# A minibinder against an AlkB homolog, edit by edit

The target is alpha-ketoglutarate-dependent dioxygenase alkB homolog 3 from Alteromonadaceae, or possibly one domain of it. The site combines a loop and strands near its N-terminus with a strand from much later in the chain.

Target sequence: MNKQKIPLINASDPSQEEAVFILAMENAHVEYYPNWLSHKHAKSLMDYFIAQLQWQQPSITLYGQQRLIPRLQAWYGDPDSQYEYSRLVMQPLPWDIRLAKLKQACEQKCRARFNSVLANYYRHGRDSMGMHADNEPELGAQPIIASVSLGQTRRFTFKNIHTKETYKIGLEHGSLLVMKGDTQQHWHHGMNKSRTQTGPRLNFTFRHVTQKK

Starting minibinder, 74 residues: LRRFEGQKPIVLIIRFPNGSSLRFILYYDEDTDSFFIRYLEYYDRDGNLREVFRDGNTIPARNLRFFERPRRRR

All structures and binding effects here are computed, so however reasonable they look, none is a measurement. Each step edits the binder and is compared with the template, the best design up to that point.

## Step 1: p.Ile14Asp and p.Asn63Gln

Together, p.Ile14Asp and p.Asn63Gln score far below the template. Ile14, on the binder's first strand, lies against target Ile9 and Phe21, while binder loop residue Asn63 hydrogen-bonds to the backbone of target Ile9 and Ala11. The variant cannot be docked reliably. Burying a charge in that hydrophobic patch is a likely cost, but the two edits are not separated.

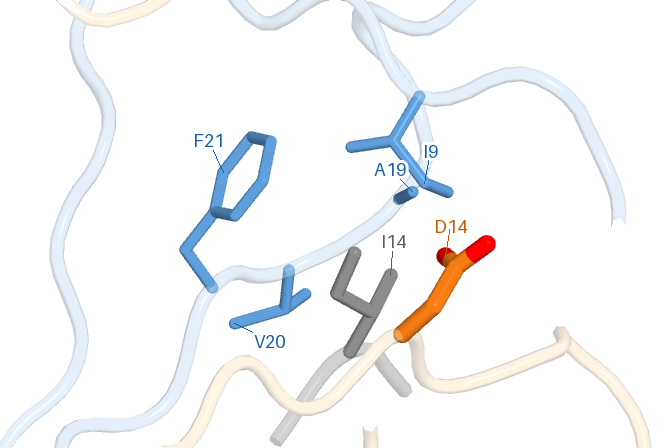
p.Ile14Asp laid onto the template's pose, with the old side chain gray, the new one orange, and target Ile9, Ala19, Val20 and Phe21 blue. In every panel, a dashed line is a polar contact in that particular model; some don't hold up in repeat predictions, and the text doesn't count them.

## Step 2: p.Asn63Asp

With p.Asn63Asp, computed binding is about unchanged, and the template stays. Aspartate loses the asparagine's hydrogen bonds and only grazes target Asn10, Ala11 and Ser12, while binder Leu64 gains contact with target Phe21. Those bonds therefore seem dispensable, at least when the side chain keeps its shape.

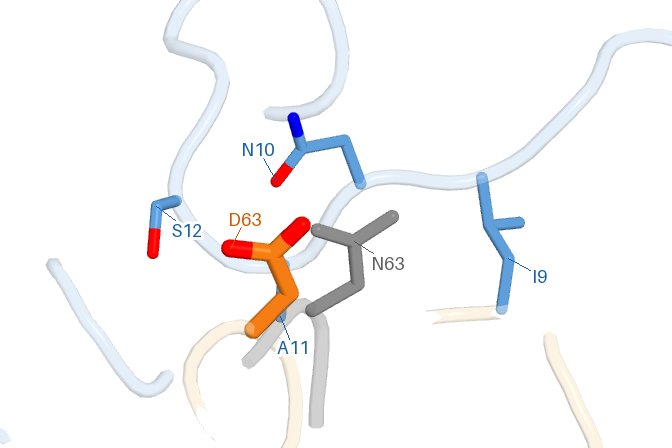
p.Asn63Asp beside target Ile9, Asn10, Ala11 and Ser12.

## Step 3: p.Leu12Trp

The modelled interaction gets much weaker with p.Leu12Trp. Leucine reaches from the first strand to target Phe21, whereas the tryptophan variant has no convincing placement. The indole is probably too bulky for the space.

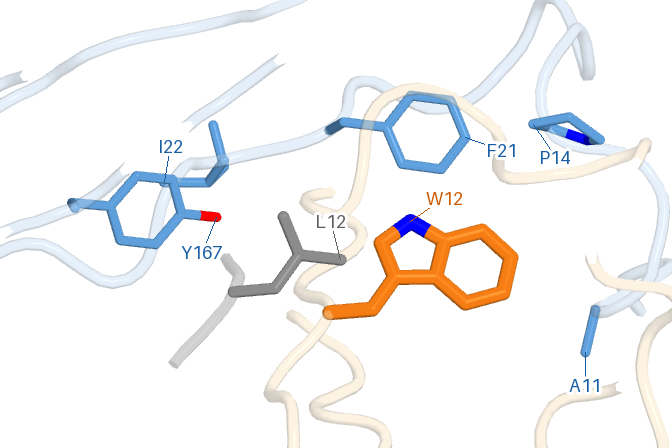
p.Leu12Trp with target Phe21, Ile22 and Tyr167.

## Step 4: p.Ile13Tyr

The p.Ile13Tyr variant is inferior by the score. Its first strand still pairs with the backbone of target Ile22, but tyrosine loses isoleucine's contact with target Ala24. A compact, beta-branched side chain may suit this strand position better than a ring.

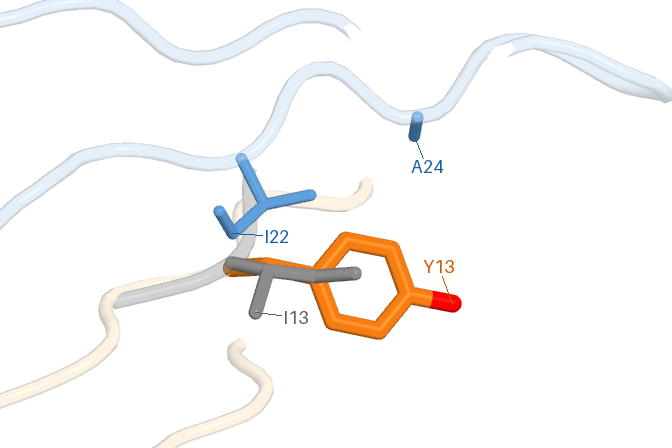
p.Ile13Tyr next to target Ile22 and Ala24.

## Step 5: p.Arg15Tyr

Computed binding goes down sharply with p.Arg15Tyr. The first-strand arginine pairs with the backbone of target Val20, lies against Ile22 and forms a salt bridge to Glu31. With tyrosine, no dependable complex emerges, perhaps because a rigid, neutral ring offers neither the charge nor the flexibility.

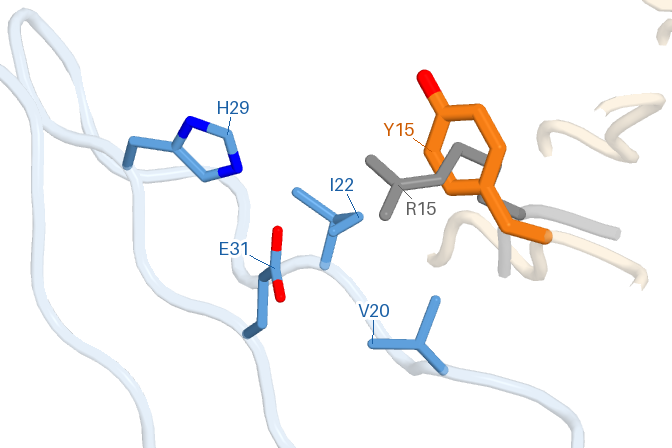
p.Arg15Tyr among target Val20, Ile22, His29 and Glu31.

## Step 6: p.Val11Pro

Computed binding goes up sharply with p.Val11Pro, and this variant becomes the template. Near the start of the first strand, proline touches target Ala24 as valine does, although a backbone hydrogen bond to target Tyr167 is absent in this model. Binder Leu64 picks up target Phe21, while binder Phe66 and Phe67 loosen from target Glu172 and Tyr167, respectively.

These contacts do not explain so large a gain. Proline restricts its own backbone, and may hold the strand in a shape that already fits the target.

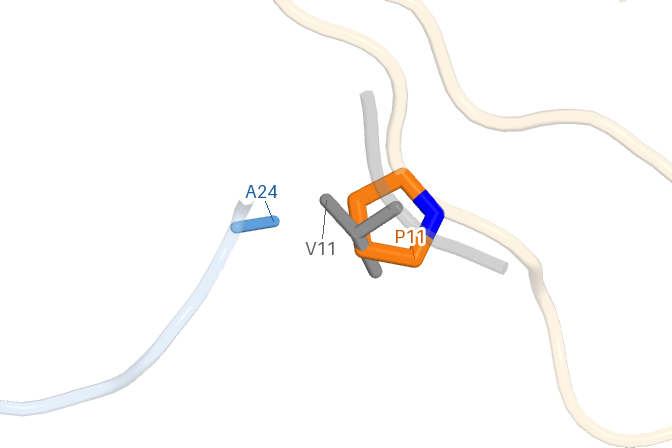
p.Val11Pro beside target Ala24.

## Step 7: p.Ile13Val

The p.Ile13Val variant scores level with the template and is not kept. Valine preserves both the backbone pairing and the packing with target Ile22. Set beside the tyrosine result, this suggests that beta-branching matters more than isoleucine's extra carbon.

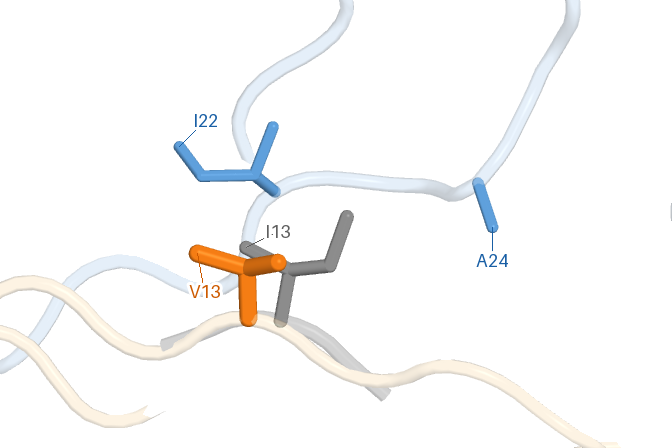
p.Ile13Val with target Ile22 and Ala24.

## Step 8: p.Phe66Leu

In the prediction, p.Phe66Leu comes out far behind. The phenylalanine extends from a binder loop to target Ala11, Phe21, Tyr32 and Ile169, and its backbone bonds to target Gly170, linking both parts of the site. With leucine, the binder's placement becomes uncertain. Hydrophobicity alone seems insufficient in a pocket that probably needs a broad, flat ring.

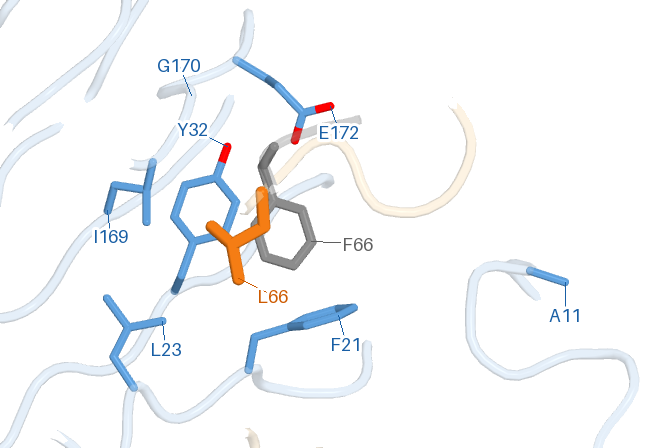
p.Phe66Leu among target Ala11, Phe21, Tyr32, Ile169 and Gly170.

## Step 9: p.Asn63Val

The edit p.Asn63Val scores far below the template. Asparagine runs along target Ile9, Asn10 and Ala11, while valine leaves no trustworthy complex to inspect. Since aspartate is tolerated in step 2 without the hydrogen bonds, loop geometry is the likelier cause: asparagine and aspartate both adopt turn conformations that valine resists.

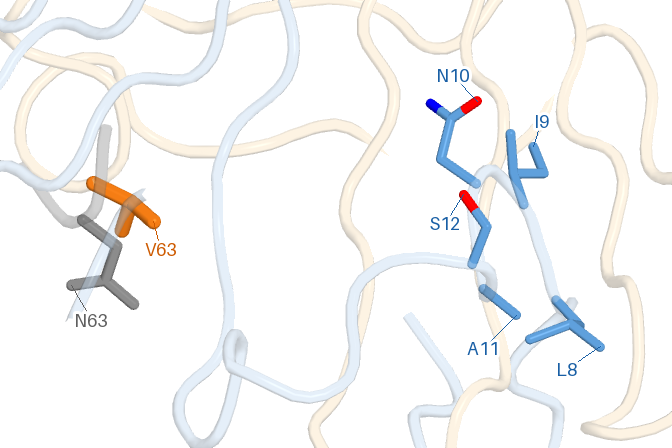
p.Asn63Val along the target loop from Leu8 to Ser12.

## Step 10: p.Phe53Ile and p.Phe67Leu

The pair p.Phe53Ile and p.Phe67Leu comes out ahead in the prediction, and both edits enter the template. On the binder's fourth strand, position 53 exchanges a glancing contact with target Lys3 for one with Ile6. Loop position 67 only brushes target Tyr167, before and after. Elsewhere, binder Phe16 gains target Pro7, and binder Leu64 gains target Ile9. The binder may be settling closer to the target's N-terminal loop, though neither edit can be credited alone.

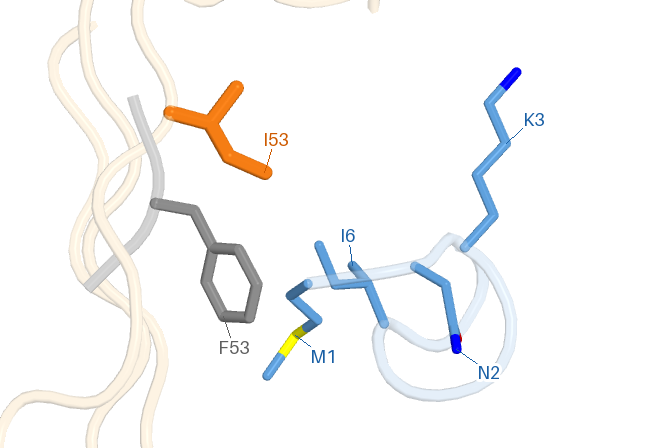
p.Phe53Ile near target Met1, Asn2, Lys3 and Ile6.

## Step 11: p.Phe24Leu

The modelled interaction gets stronger with p.Phe24Leu, which is carried forward. On the second strand, phenylalanine hardly reaches target Ile9, whereas leucine sits against it. Binder Leu22 also meets that isoleucine, and binder Tyr42 and Pro11 gain target Pro7 and Tyr167, respectively. Some contacts with target Ser12, Ala19 and Val20 are given up. The smaller side chain plausibly lets the binder's sheet fit more closely around target Ile9.

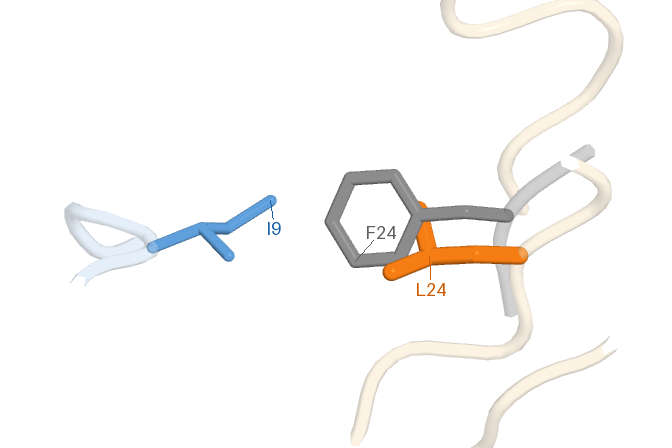
p.Phe24Leu beside target Ile9.

## Step 12: p.Glu5Arg and p.Arg50Leu

Combining p.Glu5Arg with p.Arg50Leu leaves computed binding much the same, so neither is kept. Binder loop position 5 has no persistent target contact with either charge. On the fourth strand, leucine rests on target Gln4 as arginine does, suggesting that this contact needs no charge.

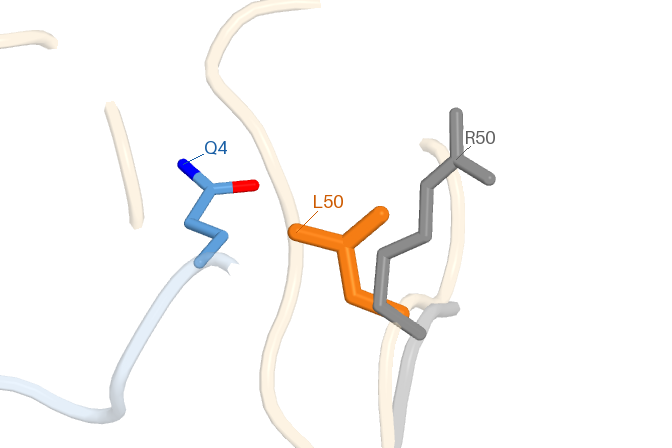
p.Arg50Leu next to target Gln4.

## Step 13: p.Arg50Phe and p.Ile59Trp

With p.Arg50Phe and p.Ile59Trp, the design is inferior by the score. Binder position 50 lets go of target Gln4. The fifth-strand tryptophan still touches target Ile9, and binder Phe16 joins it, but binder Leu22 and Leu24 both lose that residue. The large ring may crowd out its neighbours, although either edit could be responsible.

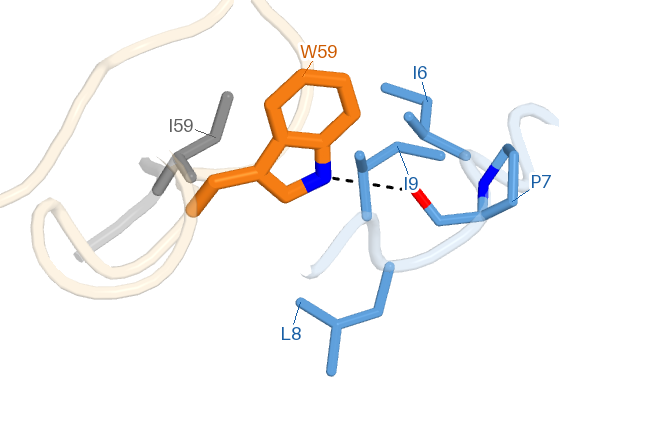
p.Ile59Trp with target Ile6, Pro7, Leu8 and Ile9.

## Step 14: p.Ile14Gln and p.Phe66Ile

Computed binding goes down steeply with p.Ile14Gln and p.Phe66Ile. In the template, both positions press on target Phe21, one from the first strand and one from the loop, and the variant finds no reliable binding mode. Adding a polar amide and removing an aromatic ring could each disrupt this hydrophobic cluster.

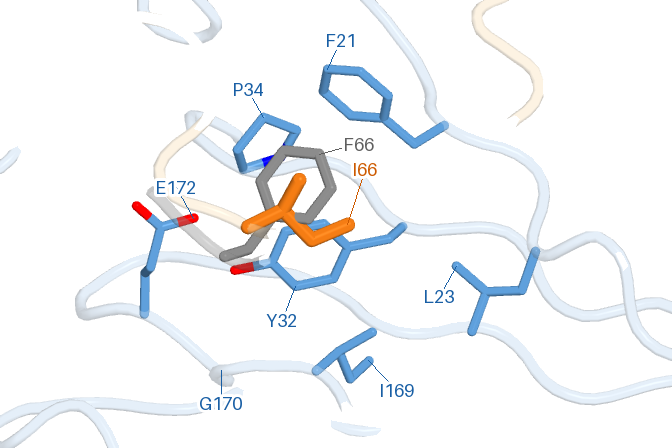
p.Phe66Ile among target Phe21, Tyr32, Ile169 and Gly170.

## Step 15: p.Lys8His and p.Phe66Asp

The combination of p.Lys8His and p.Phe66Asp comes out far behind in the prediction. Histidine loses the loop lysine's hydrogen bonds to target Thr166, and aspartate leaves the aromatic pocket. The binder shifts, its Arg3 taking up contacts with target Tyr32, Pro34 and Gly170 while its first strand loses packing. A carboxylate should suit that pocket poorly, though its share of the loss is not isolated.

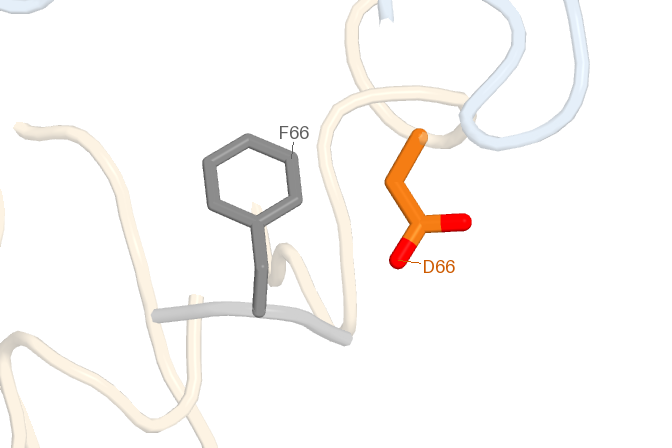
p.Phe66Asp, with the old binder laid onto the new pose and no target residue near enough to draw.

## Step 16: p.Glu68Trp

By the score, p.Glu68Trp makes no real difference, and the template stands. The loop tryptophan keeps glutamate's contact with target Lys168 and adds Arg155, while binder Lys8 loses its bond to the backbone of target Thr166. These changes may offset each other, or simply matter little.

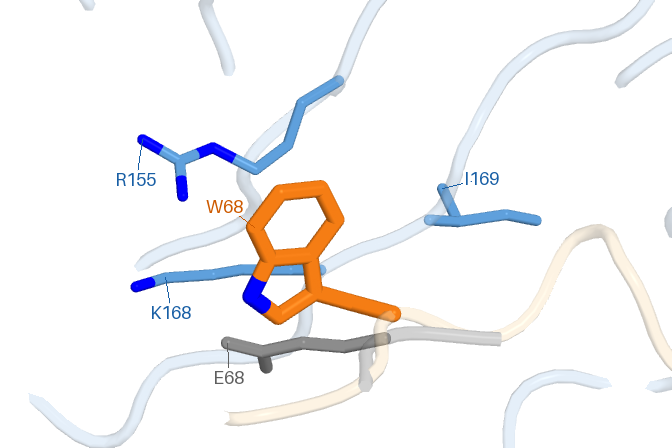
p.Glu68Trp beside target Arg155, Lys168 and Ile169.

## Step 17: p.Ile10Val and p.Leu12Val

The variant carrying p.Ile10Val and p.Leu12Val scores below the template. Both shorten first-strand side chains: position 10 loses a faint contact with target Tyr167, while position 12 still meets target Phe21. Neighbouring binder residues lose contacts with target Ala24, Thr166 and Tyr167, so one or both edits may leave this end of the strand less well seated.

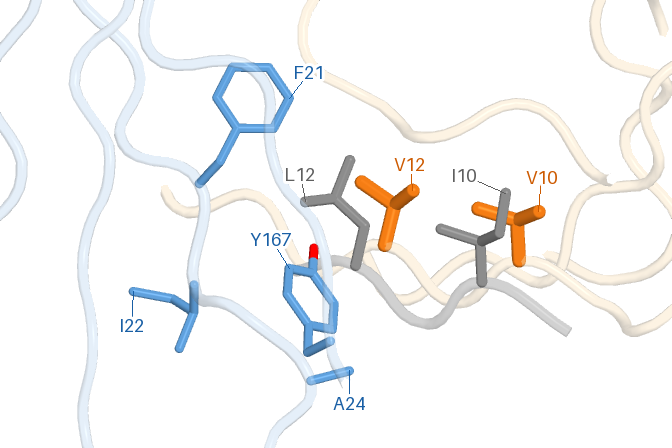
p.Leu12Val and p.Ile10Val with target Phe21, Ile22, Ala24 and Tyr167.

## Step 18: p.Ile13Trp and p.Phe66Asn

With p.Ile13Trp and p.Phe66Asn, the modelled interaction gets far weaker. The backbone bonds to target Ile22 and Gly170 survive, but tryptophan loses target Ala24 and asparagine loses target Phe21. Either could contribute, and backbone pairing apparently cannot make up for poorer side-chain fit.

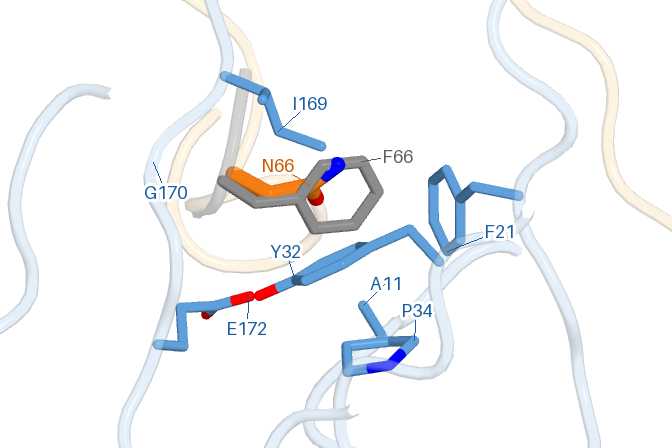
p.Phe66Asn among target Phe21, Tyr32, Ile169 and Gly170.

## The design with p.Val11Pro, p.Phe24Leu, p.Phe53Ile and p.Phe67Leu

The template from step 11 ranks best overall. It scores far above the starting design, and its interface is predicted with confidence.

Final sequence: LRRFEGQKPIPLIIRFPNGSSLRLILYYDEDTDSFFIRYLEYYDRDGNLREVIRDGNTIPARNLRFLERPRRRR

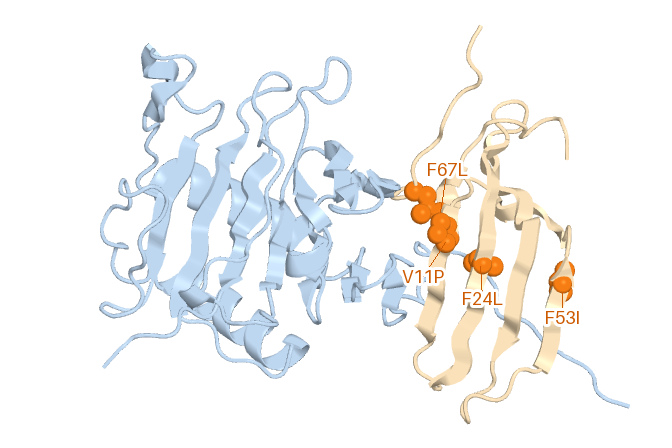
The whole final complex, with the target pale blue, the binder pale orange and the side chains that differ from the start as orange spheres.

## What this target wants from a binder

The predictions favor a binder strand that pairs with the backbone of target Val20 and Ile22. Along that binder strand, they prefer proline at 11, leucine at 12, isoleucine or valine at 13, and arginine over tyrosine at 15. Binder Ile14 spans target Ile9 and Phe21 and probably needs to stay hydrophobic, though it is only ever changed alongside another position.

In the binder's C-terminal loop, the models favor phenylalanine at 66, set among target Phe21, Tyr32 and Ile169, and asparagine or aspartate at 63. Against target Ile6 and Ile9, they lean toward medium-sized aliphatic side chains, most clearly binder Leu24 and less certainly Ile53 and Ile59. Binder positions 5 and 68 appear permissive.

The binder changes to avoid, by these predictions, are large aromatic rings at 12, 13 and 15, valine at 63, and loss of the ring at 66, even to another hydrophobic side chain.